# A Minibinder on the Helical Face of a DUF2383 Protein

The surface this binder covers is helical and rich in methionine, with lysine and arginine nearby. It belongs to a bacterial DUF2383 domain-containing protein, and a 64-residue minibinder meets it with two helices. All structures and binding changes here are computed predictions, not measurements.

Target sequence: MTNDHTINLLRECSAGAKMAARSIDEVMGKVKDESLAKTLAASRENHEKLGDETRKELEARGSKTAEPALMAKGMSWMKTNMTLAVGADDAAIADLITDGCTMGIKSLSRYVNKNPEAEHKAKSLANSLVGLEEKLAHDLRAYL

Starting binder: SSDDEIKEALRRERDRLIRILNSLFDYGFEKLIEGKPGYEELMTRIYNRIVELFKEFMEVVKKL

The predicted pose of the binder on its target:
């Protein structure tokens, strides 16, 4: 029987991957530099692939994907709208997305630590998602 | 120029509001898990006040 820690962690990975893809979608239309757009598009695709992997693991265990919390979506939406409303440029977008990466790393790491009995596969997916956030933050440094 | 100063002030206010939102997300979720009495109500009140500040911020930007 799959334990609660495994489901908790997989559901948070699902919500995190969706939030990341959503955040990229919200800014993509305002990105000017083609290289930055390619960076964000590649990261978005990798978040979707990880989300699909997470969905398959949840379904194999009789569970469903999770959505980001309503308040978290509202906070993200407000941050994005304020960023794009005042002097939006590629540096501001990179700053916003990097900030989201940092928050995602912290949140996911706390979930891994609070779910120590999760199956290895779930921990591996969570750590892979942290890796995606780390890579994106690193790749965005050139645009800050 | 005064236009540059106004834009910079708006950017600083934007960044301040974003920092508050980040703190609310980070701090509030953990405290809700701890189950402290009254914490959910406090976080909701803080969030709602930030929503009002956000609305005012966007109204100022629209007038520029």
């Amino acid at each position: 029987m799959t334990n609660d820690h495994t489901i908790n962690l997989l559901r948070e990975c699902s919500a995190g991957a969706k939030m990341a893809a959503r955040s990229i979608d919200e800014v993509m239309g305002k990105v000017k530099d083609e290289s930055l757009a390619k960076t964000l598009a590649a990261s978005r695709e990798n978040h979707e692939k990880l989300g699909d992997e997470t969905r398959k693991e949840l379904e194999a265990r009789g569970s469903k994907t999770a959505e980001p919390a309503l308040m978290a979506k509202g906070m993200s939406w407000m941050k994005t709208n304020m960023t794009l409303a005042v002097g939006a440029d590629d540096a501001a977008i990179a700053d916003l997305i990097t900030d989201g990466c940092t928050m995602g790393i912290k949140s996911l790491s706390r979930y891994v630590n609070k779910n120590p009995e999760a199956e290895h596969k779930a921990k591996s997916l969570a750590n892979s998602l942290v890796g995606l956030e780390e890579k994106l933050a690193h790749d965005l440094r050139a645009y800050l | 120029s005064s236009d540059d100063e106004i834009k910079e002030a708006l950017r600083r206010e934007r960044d301040r509001l974003i920092r508050i939102l980040n703190s609310l997300f980070d701090y509030g979720f953990e405290k809700l898990i701890e189950g402290k009495p009254g914490y959910e109500e406090l976080m909701t009140r803080i969030y709602n006040r930030i929503v009002e500040l956000f609305k005012e911020f966007m109204e100022v930007v629209k007038k520029l």

Every mutation is made in the template, meaning the best binder so far.

## Glu30Trp and Phe57Asn

Q: Binder Glu30, on helix 1, grazes target Arg110, while Phe57, on helix 2, rests against target Met82 and Val86. What follows from Glu30Trp with Phe57Asn?

A: Predicted binding is greatly reduced, and the binder cannot be placed reliably. Losing a hydrophobic ring may matter, but either mutation could be responsible.

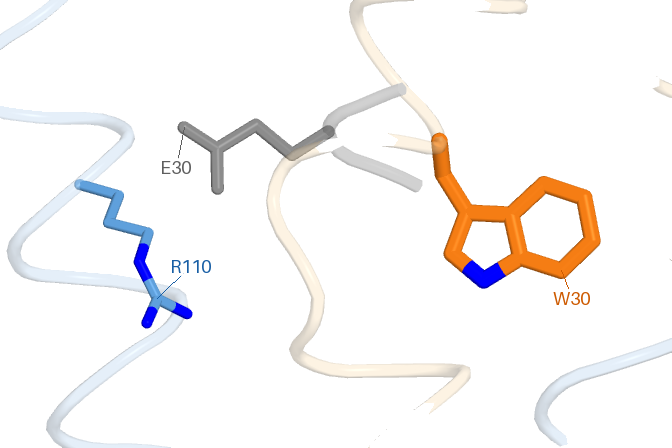
Glu30Trp, overlaid on the template's pose near target Arg110, with the old side chain gray, the new orange and target residues blue. Here and below, any dashes link polar atoms that lie close in one sampled model; the description keeps to bonds found in a majority of the models.

## Arg14Ala

Q: Arg14, on helix 1, lies against target Met82 and hydrogen-bonds to the Val86 backbone. What does Arg14Ala do?

A: It sharply reduces predicted binding, leaving no dependable pose. Alanine probably lacks the reach for either interaction.

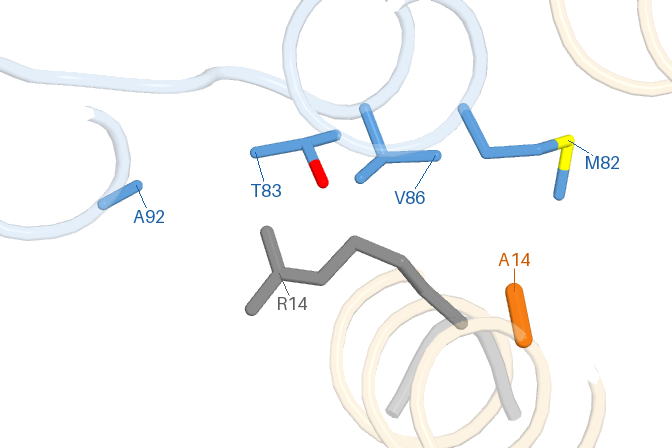
Arg14Ala beside target Met82 and Val86.

## Asp26Ala

Q: Asp26, on helix 1, forms a salt bridge with target Lys106. How does Asp26Ala fare?

A: Predicted binding is essentially unchanged, and the template stays. Alanine makes no lasting contact, suggesting that the bridge adds little, as is common where water competes for charges.

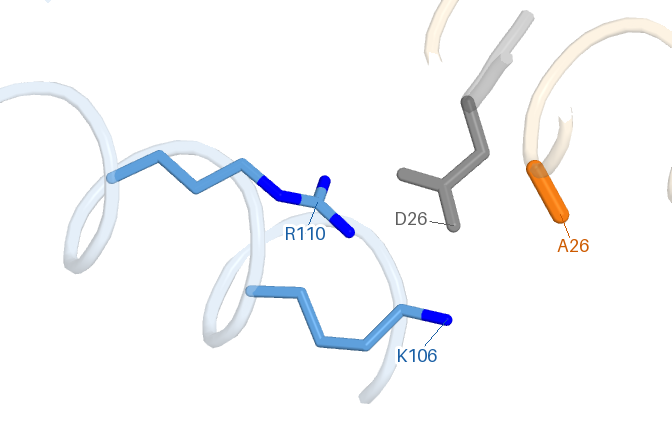
Asp26Ala near target Lys106 and Arg110.

## Arg14Asn

Q: What if Arg14Asn puts an amide where arginine meets target Met82 and Val86?

A: Predicted binding is reduced, and the binder's placement is uncertain. Asparagine can hydrogen-bond, but like alanine it is short and neutral, so arginine's length or charge seems important.

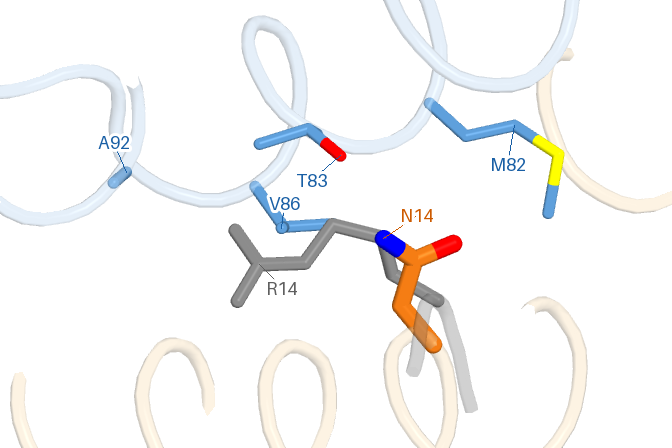
Arg14Asn beside target Met82 and Val86.

## Phe25Trp

Q: Phe25, on helix 1, touches target Ala72, Met75 and Met103. What comes of enlarging its ring with Phe25Trp?

A: Predicted binding is improved, and this design becomes the template. Tryptophan keeps those partners, and binder Tyr47 gains target Gly74. The broader ring may cover this nonpolar patch better in the current pose.

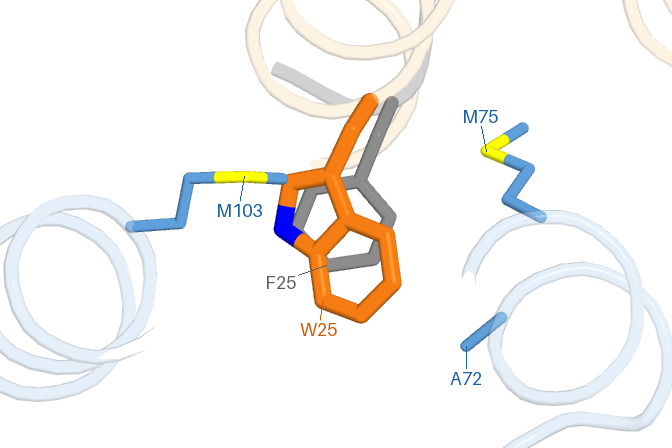
Phe25Trp among target Ala72, Met75 and Met103.

## Ile18Met and Thr44Asn

Q: Ile18, on helix 1, leans on target Lys79, and Thr44, on helix 2, skims target Met71. What do Ile18Met and Thr44Asn do together?

A: The pair reduces predicted binding. Met18 adds target Met82, while Asn44 still only skims Met71. Binder Ile33 and Tyr47 lose target Tyr111 and Gly74, respectively. Those losses may outweigh the gain, though neither mutation is tested alone.

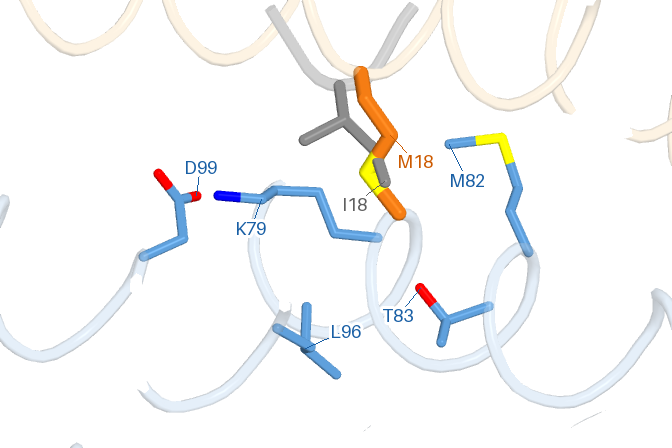
Ile18Met near target Lys79 and Met82.

## Leu21Ile and Val61Trp

Q: Leu21, on helix 1, sits among target Met75, Met78 and Lys79. Val61, late in helix 2, brushes target Ala85 and Val86. How do Leu21Ile and Val61Trp fare?

A: Predicted binding is greatly reduced. Ile21 now meets Met82, and Trp61 touches Ala85 and hydrogen-bonds to its backbone. The binder shifts, its Leu10 losing target Val86 and its Arg14 and Leu17 losing Met82. Either altered branching or added bulk could upset the fit.

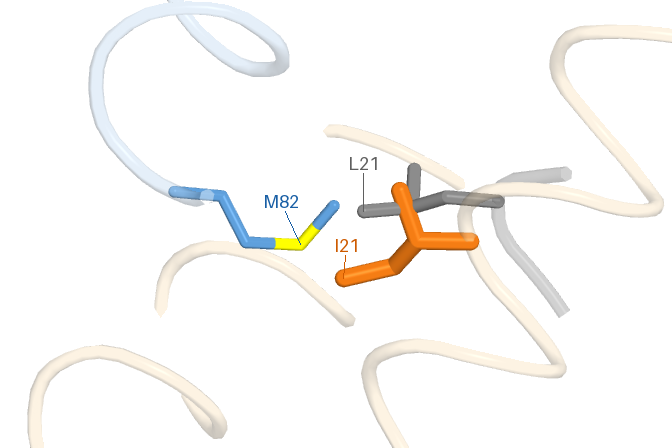
Leu21Ile beside target Met82, with the old binder overlaid on the new pose.

## Leu21Glu

Q: What happens when Leu21Glu replaces that same leucine, against target Met75, Met78 and Lys79, with an acid?

A: The result is reduced predicted binding. Glu21 keeps Met75 and Lys79 but loses Met78, which binder Ile50 picks up. Burying a charge among methionines probably costs more than the nearby lysine repays.

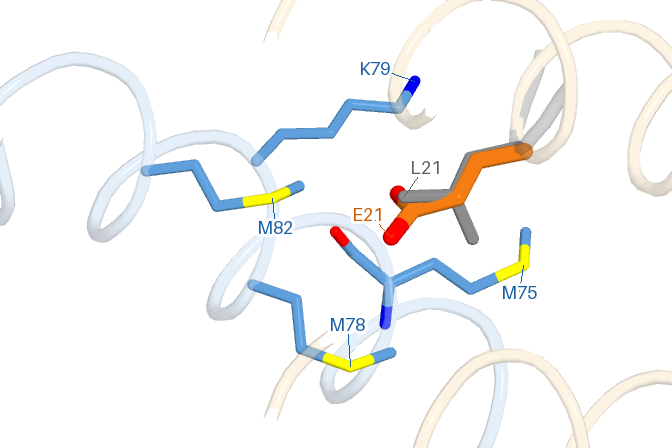
Leu21Glu among target Met75, Met78 and Lys79.

## Thr44Gln

Q: Binder Thr44 hardly reaches target Met71. What does Thr44Gln change?

A: It improves predicted binding and joins Trp25 in the template. Gln44 settles against Met71. Glutamine is longer than threonine or asparagine, and that reach likely closes the gap.

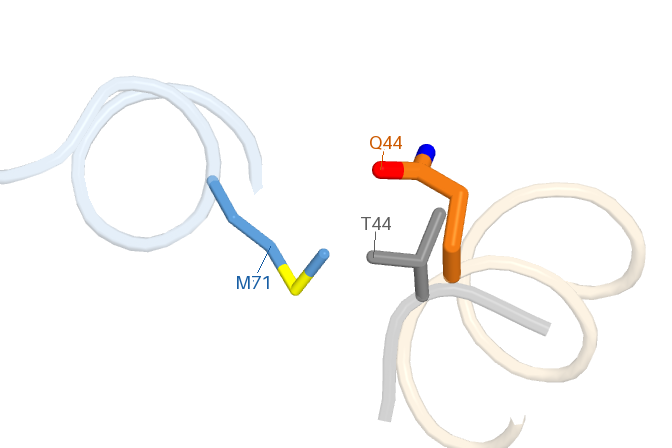
Thr44Gln beside target Met71.

## Asp26Ala with Trp25 and Gln44 Present

Q: Binder Asp26 still pairs with target Lys106. How does Asp26Ala behave in this template?

A: Predicted binding is again about the same, so aspartate stays. The salt bridge disappears, as does binder Arg11's contact with target Val86, and neither seems essential.

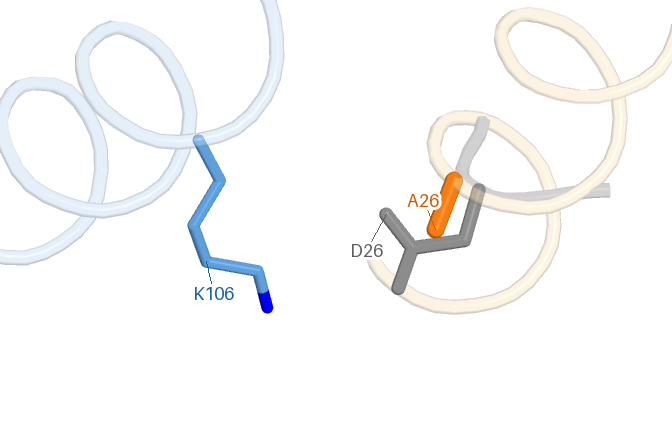
Asp26Ala beside target Lys106.

## Ile18Val and Phe54Trp

Q: Binder Ile18 meets target Lys79, while Phe54, on helix 2, nestles among target Trp77, Met78, Asn81 and Met82. What about Ile18Val with Phe54Trp?

A: Predicted binding is reduced. In a shifted pose, Val18 trades Lys79 for Met82. Trp54 keeps Trp77 and Met78 and hydrogen-bonds to the Met78 backbone, but loses Asn81 and Met82. The larger ring may fit poorly, although valine could also contribute.

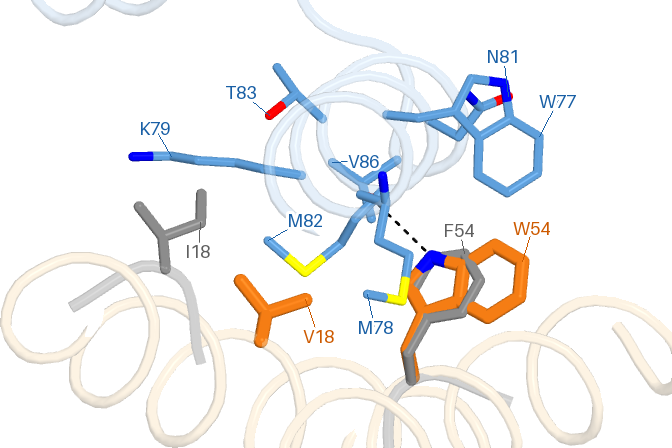
Phe54Trp and Ile18Val with target Trp77, Met78, Lys79 and Met82.

## Leu21Trp

Q: How does Leu21Trp fare where leucine contacts target Met75, Met78 and Lys79?

A: It strongly reduces predicted binding. Trp21 retains only Met75, which binder Leu24 and Tyr47 both lose. Tryptophan is probably too bulky here and disturbs its neighbors' packing.

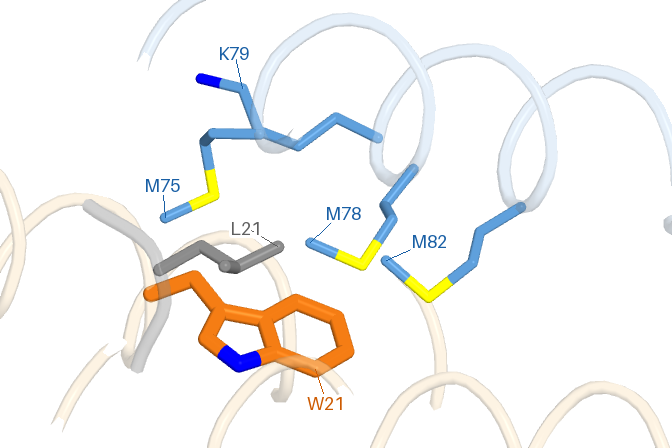
Leu21Trp among target Met75, Met78 and Lys79.

## Ile33Arg and Phe57Met

Q: Ile33, on helix 1, lies along target Arg110 and Lys114, and binder Phe57 covers target Met82 and Val86. What do Ile33Arg and Phe57Met bring?

A: Predicted binding is greatly reduced, with no trustworthy pose. Arginine may be repelled by those positive residues, or methionine may replace the ring poorly. This design cannot separate the two.

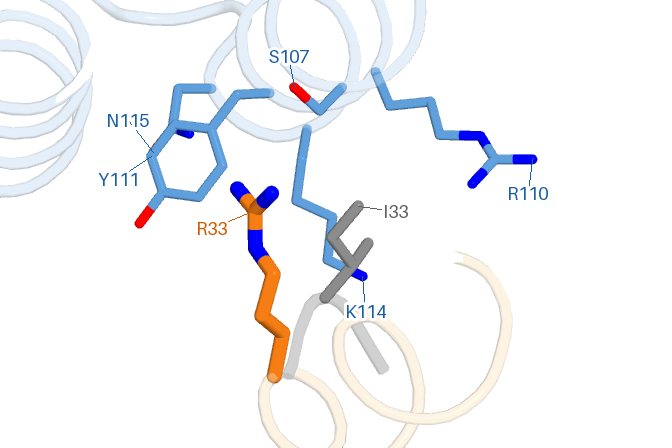
Ile33Arg, overlaid on the template's pose, near target Arg110 and Lys114.

## Tyr47Arg

Q: Tyr47, on helix 2, spans target Met71, Gly74, Met75 and Met78. What is the effect of Tyr47Arg?

A: A large reduction in predicted binding follows. Arg47 holds only Met71, and a new salt bridge from binder Asp26 to target Arg110 does not compensate. This nonpolar surface likely suits a flat ring better than a flexible, charged chain.

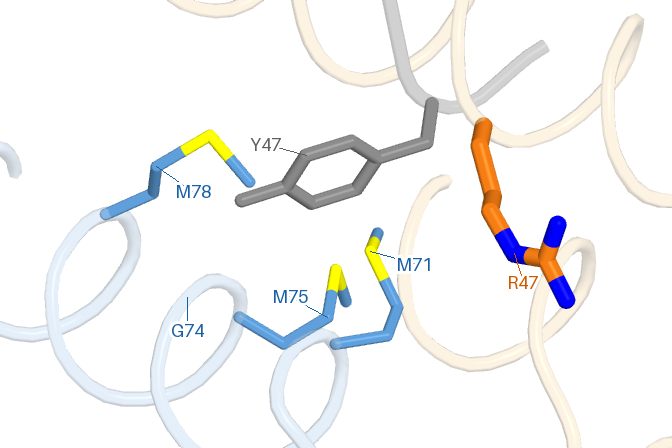
Tyr47Arg with target Met71, Gly74, Met75 and Met78.

## Trp25Phe and Phe29Met

Q: On helix 1, Trp25 now touches target Met75, Met103 and Ser107, and Phe29 touches target Ser107 and Tyr111. What follows from Trp25Phe with Phe29Met?

A: Predicted binding is effectively unchanged, and the template stands. Phe25 loses Met75, while Met29 keeps the old ring's partners. Smaller hydrophobic side chains appear adequate, though opposing effects could cancel.

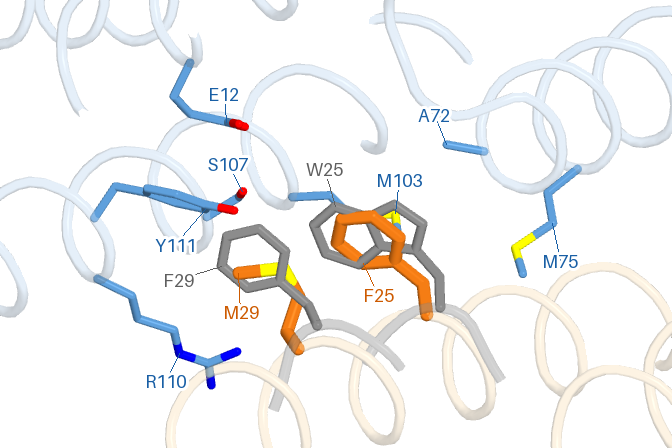
Trp25Phe and Phe29Met near target Met75, Met103, Ser107 and Tyr111.

## Ile6Glu and Trp25Phe

Q: Ile6, early in helix 1, has no persistent target contact, while binder Trp25 meets target Met75, Met103 and Ser107. How does Ile6Glu with Trp25Phe fare?

A: Predicted binding is greatly improved, and both mutations enter the template. The binder shifts, seating Phe25 among target Met75, Met78, Lys79 and Met82. Binder Ile18 and Leu21 gain Met82 as Arg14 loses it, and binder Leu10 and Arg11 leave target Val86.

Centering the ring among methionines may explain the gain, but neither mutation can take sole credit. Glu6 has no stable target partner, so contacts do not explain its role.

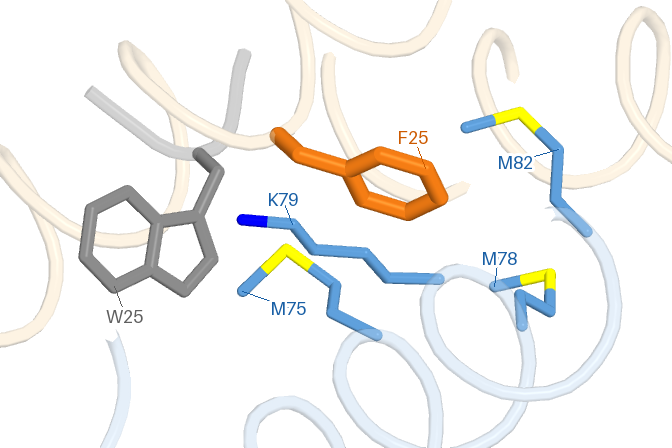
Trp25Phe among target Met75, Met78, Lys79 and Met82, with the old binder overlaid on the new pose.

## Phe29Trp

Q: Binder Phe29 now rests on target Met75, Ser76 and Met103. What does Phe29Trp do?

A: It leaves predicted binding about level, so phenylalanine stays. Trp29 adds target Ala72, and binder Asn22 hydrogen-bonds to target Lys79. There seems to be room for a larger ring, but little reward.

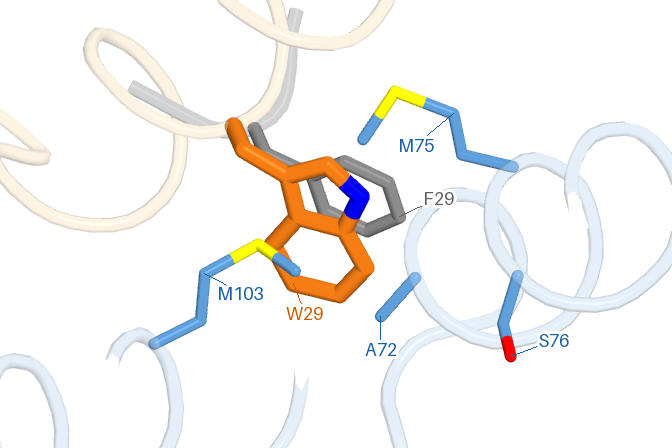
Phe29Trp with target Ala72, Met75, Ser76 and Met103.

## What the Predictions Favor

The best design carries Ile6Glu and Thr44Gln, with position 25 back to phenylalanine. Its predicted binding is greatly improved over the start, and its interface is modelled with confidence.

Final binder: SSDDEEKEALRRERDRLIRILNSLFDYGFEKLIEGKPGYEELMQRIYNRIVELFKEFMEVVKKL

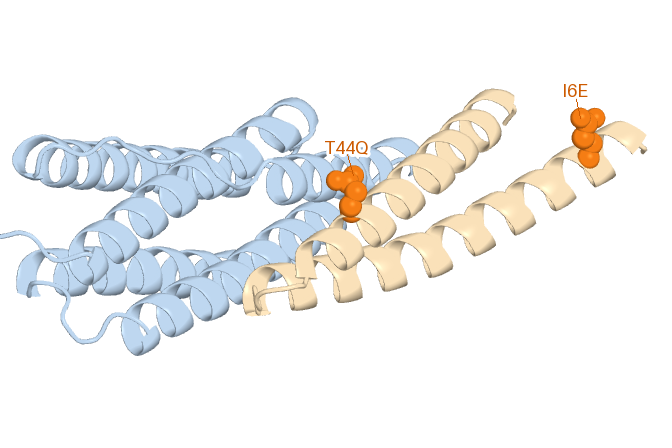
The final complex, with the target pale blue, the binder pale orange and the Ile6Glu and Thr44Gln side chains as orange spheres.

The predictions favor well-fitted hydrophobic cover over target Met71, Met75, Met78, Met82 and Met103. Binder helix 1 supplies aliphatic Ile18, Leu21 and Ile33 and the rings of Phe25 and Phe29, while helix 2 supplies aromatic Tyr47, Phe54 and Phe57. Long polar side chains suit the edges, with Arg14 reaching target Val86 and Gln44 reaching target Met71. The preferred ring at position 25 depends on context, with phenylalanine favored alongside Glu6. Position 29 tolerates some variety, and the Asp26 salt bridge appears dispensable.

The predictions argue against shortening binder Arg14, putting an acid or a bulky ring at position 21, or replacing Tyr47 with arginine. Changes at positions 18, 33, 54 and 57 also look risky, though that evidence comes only from paired mutations.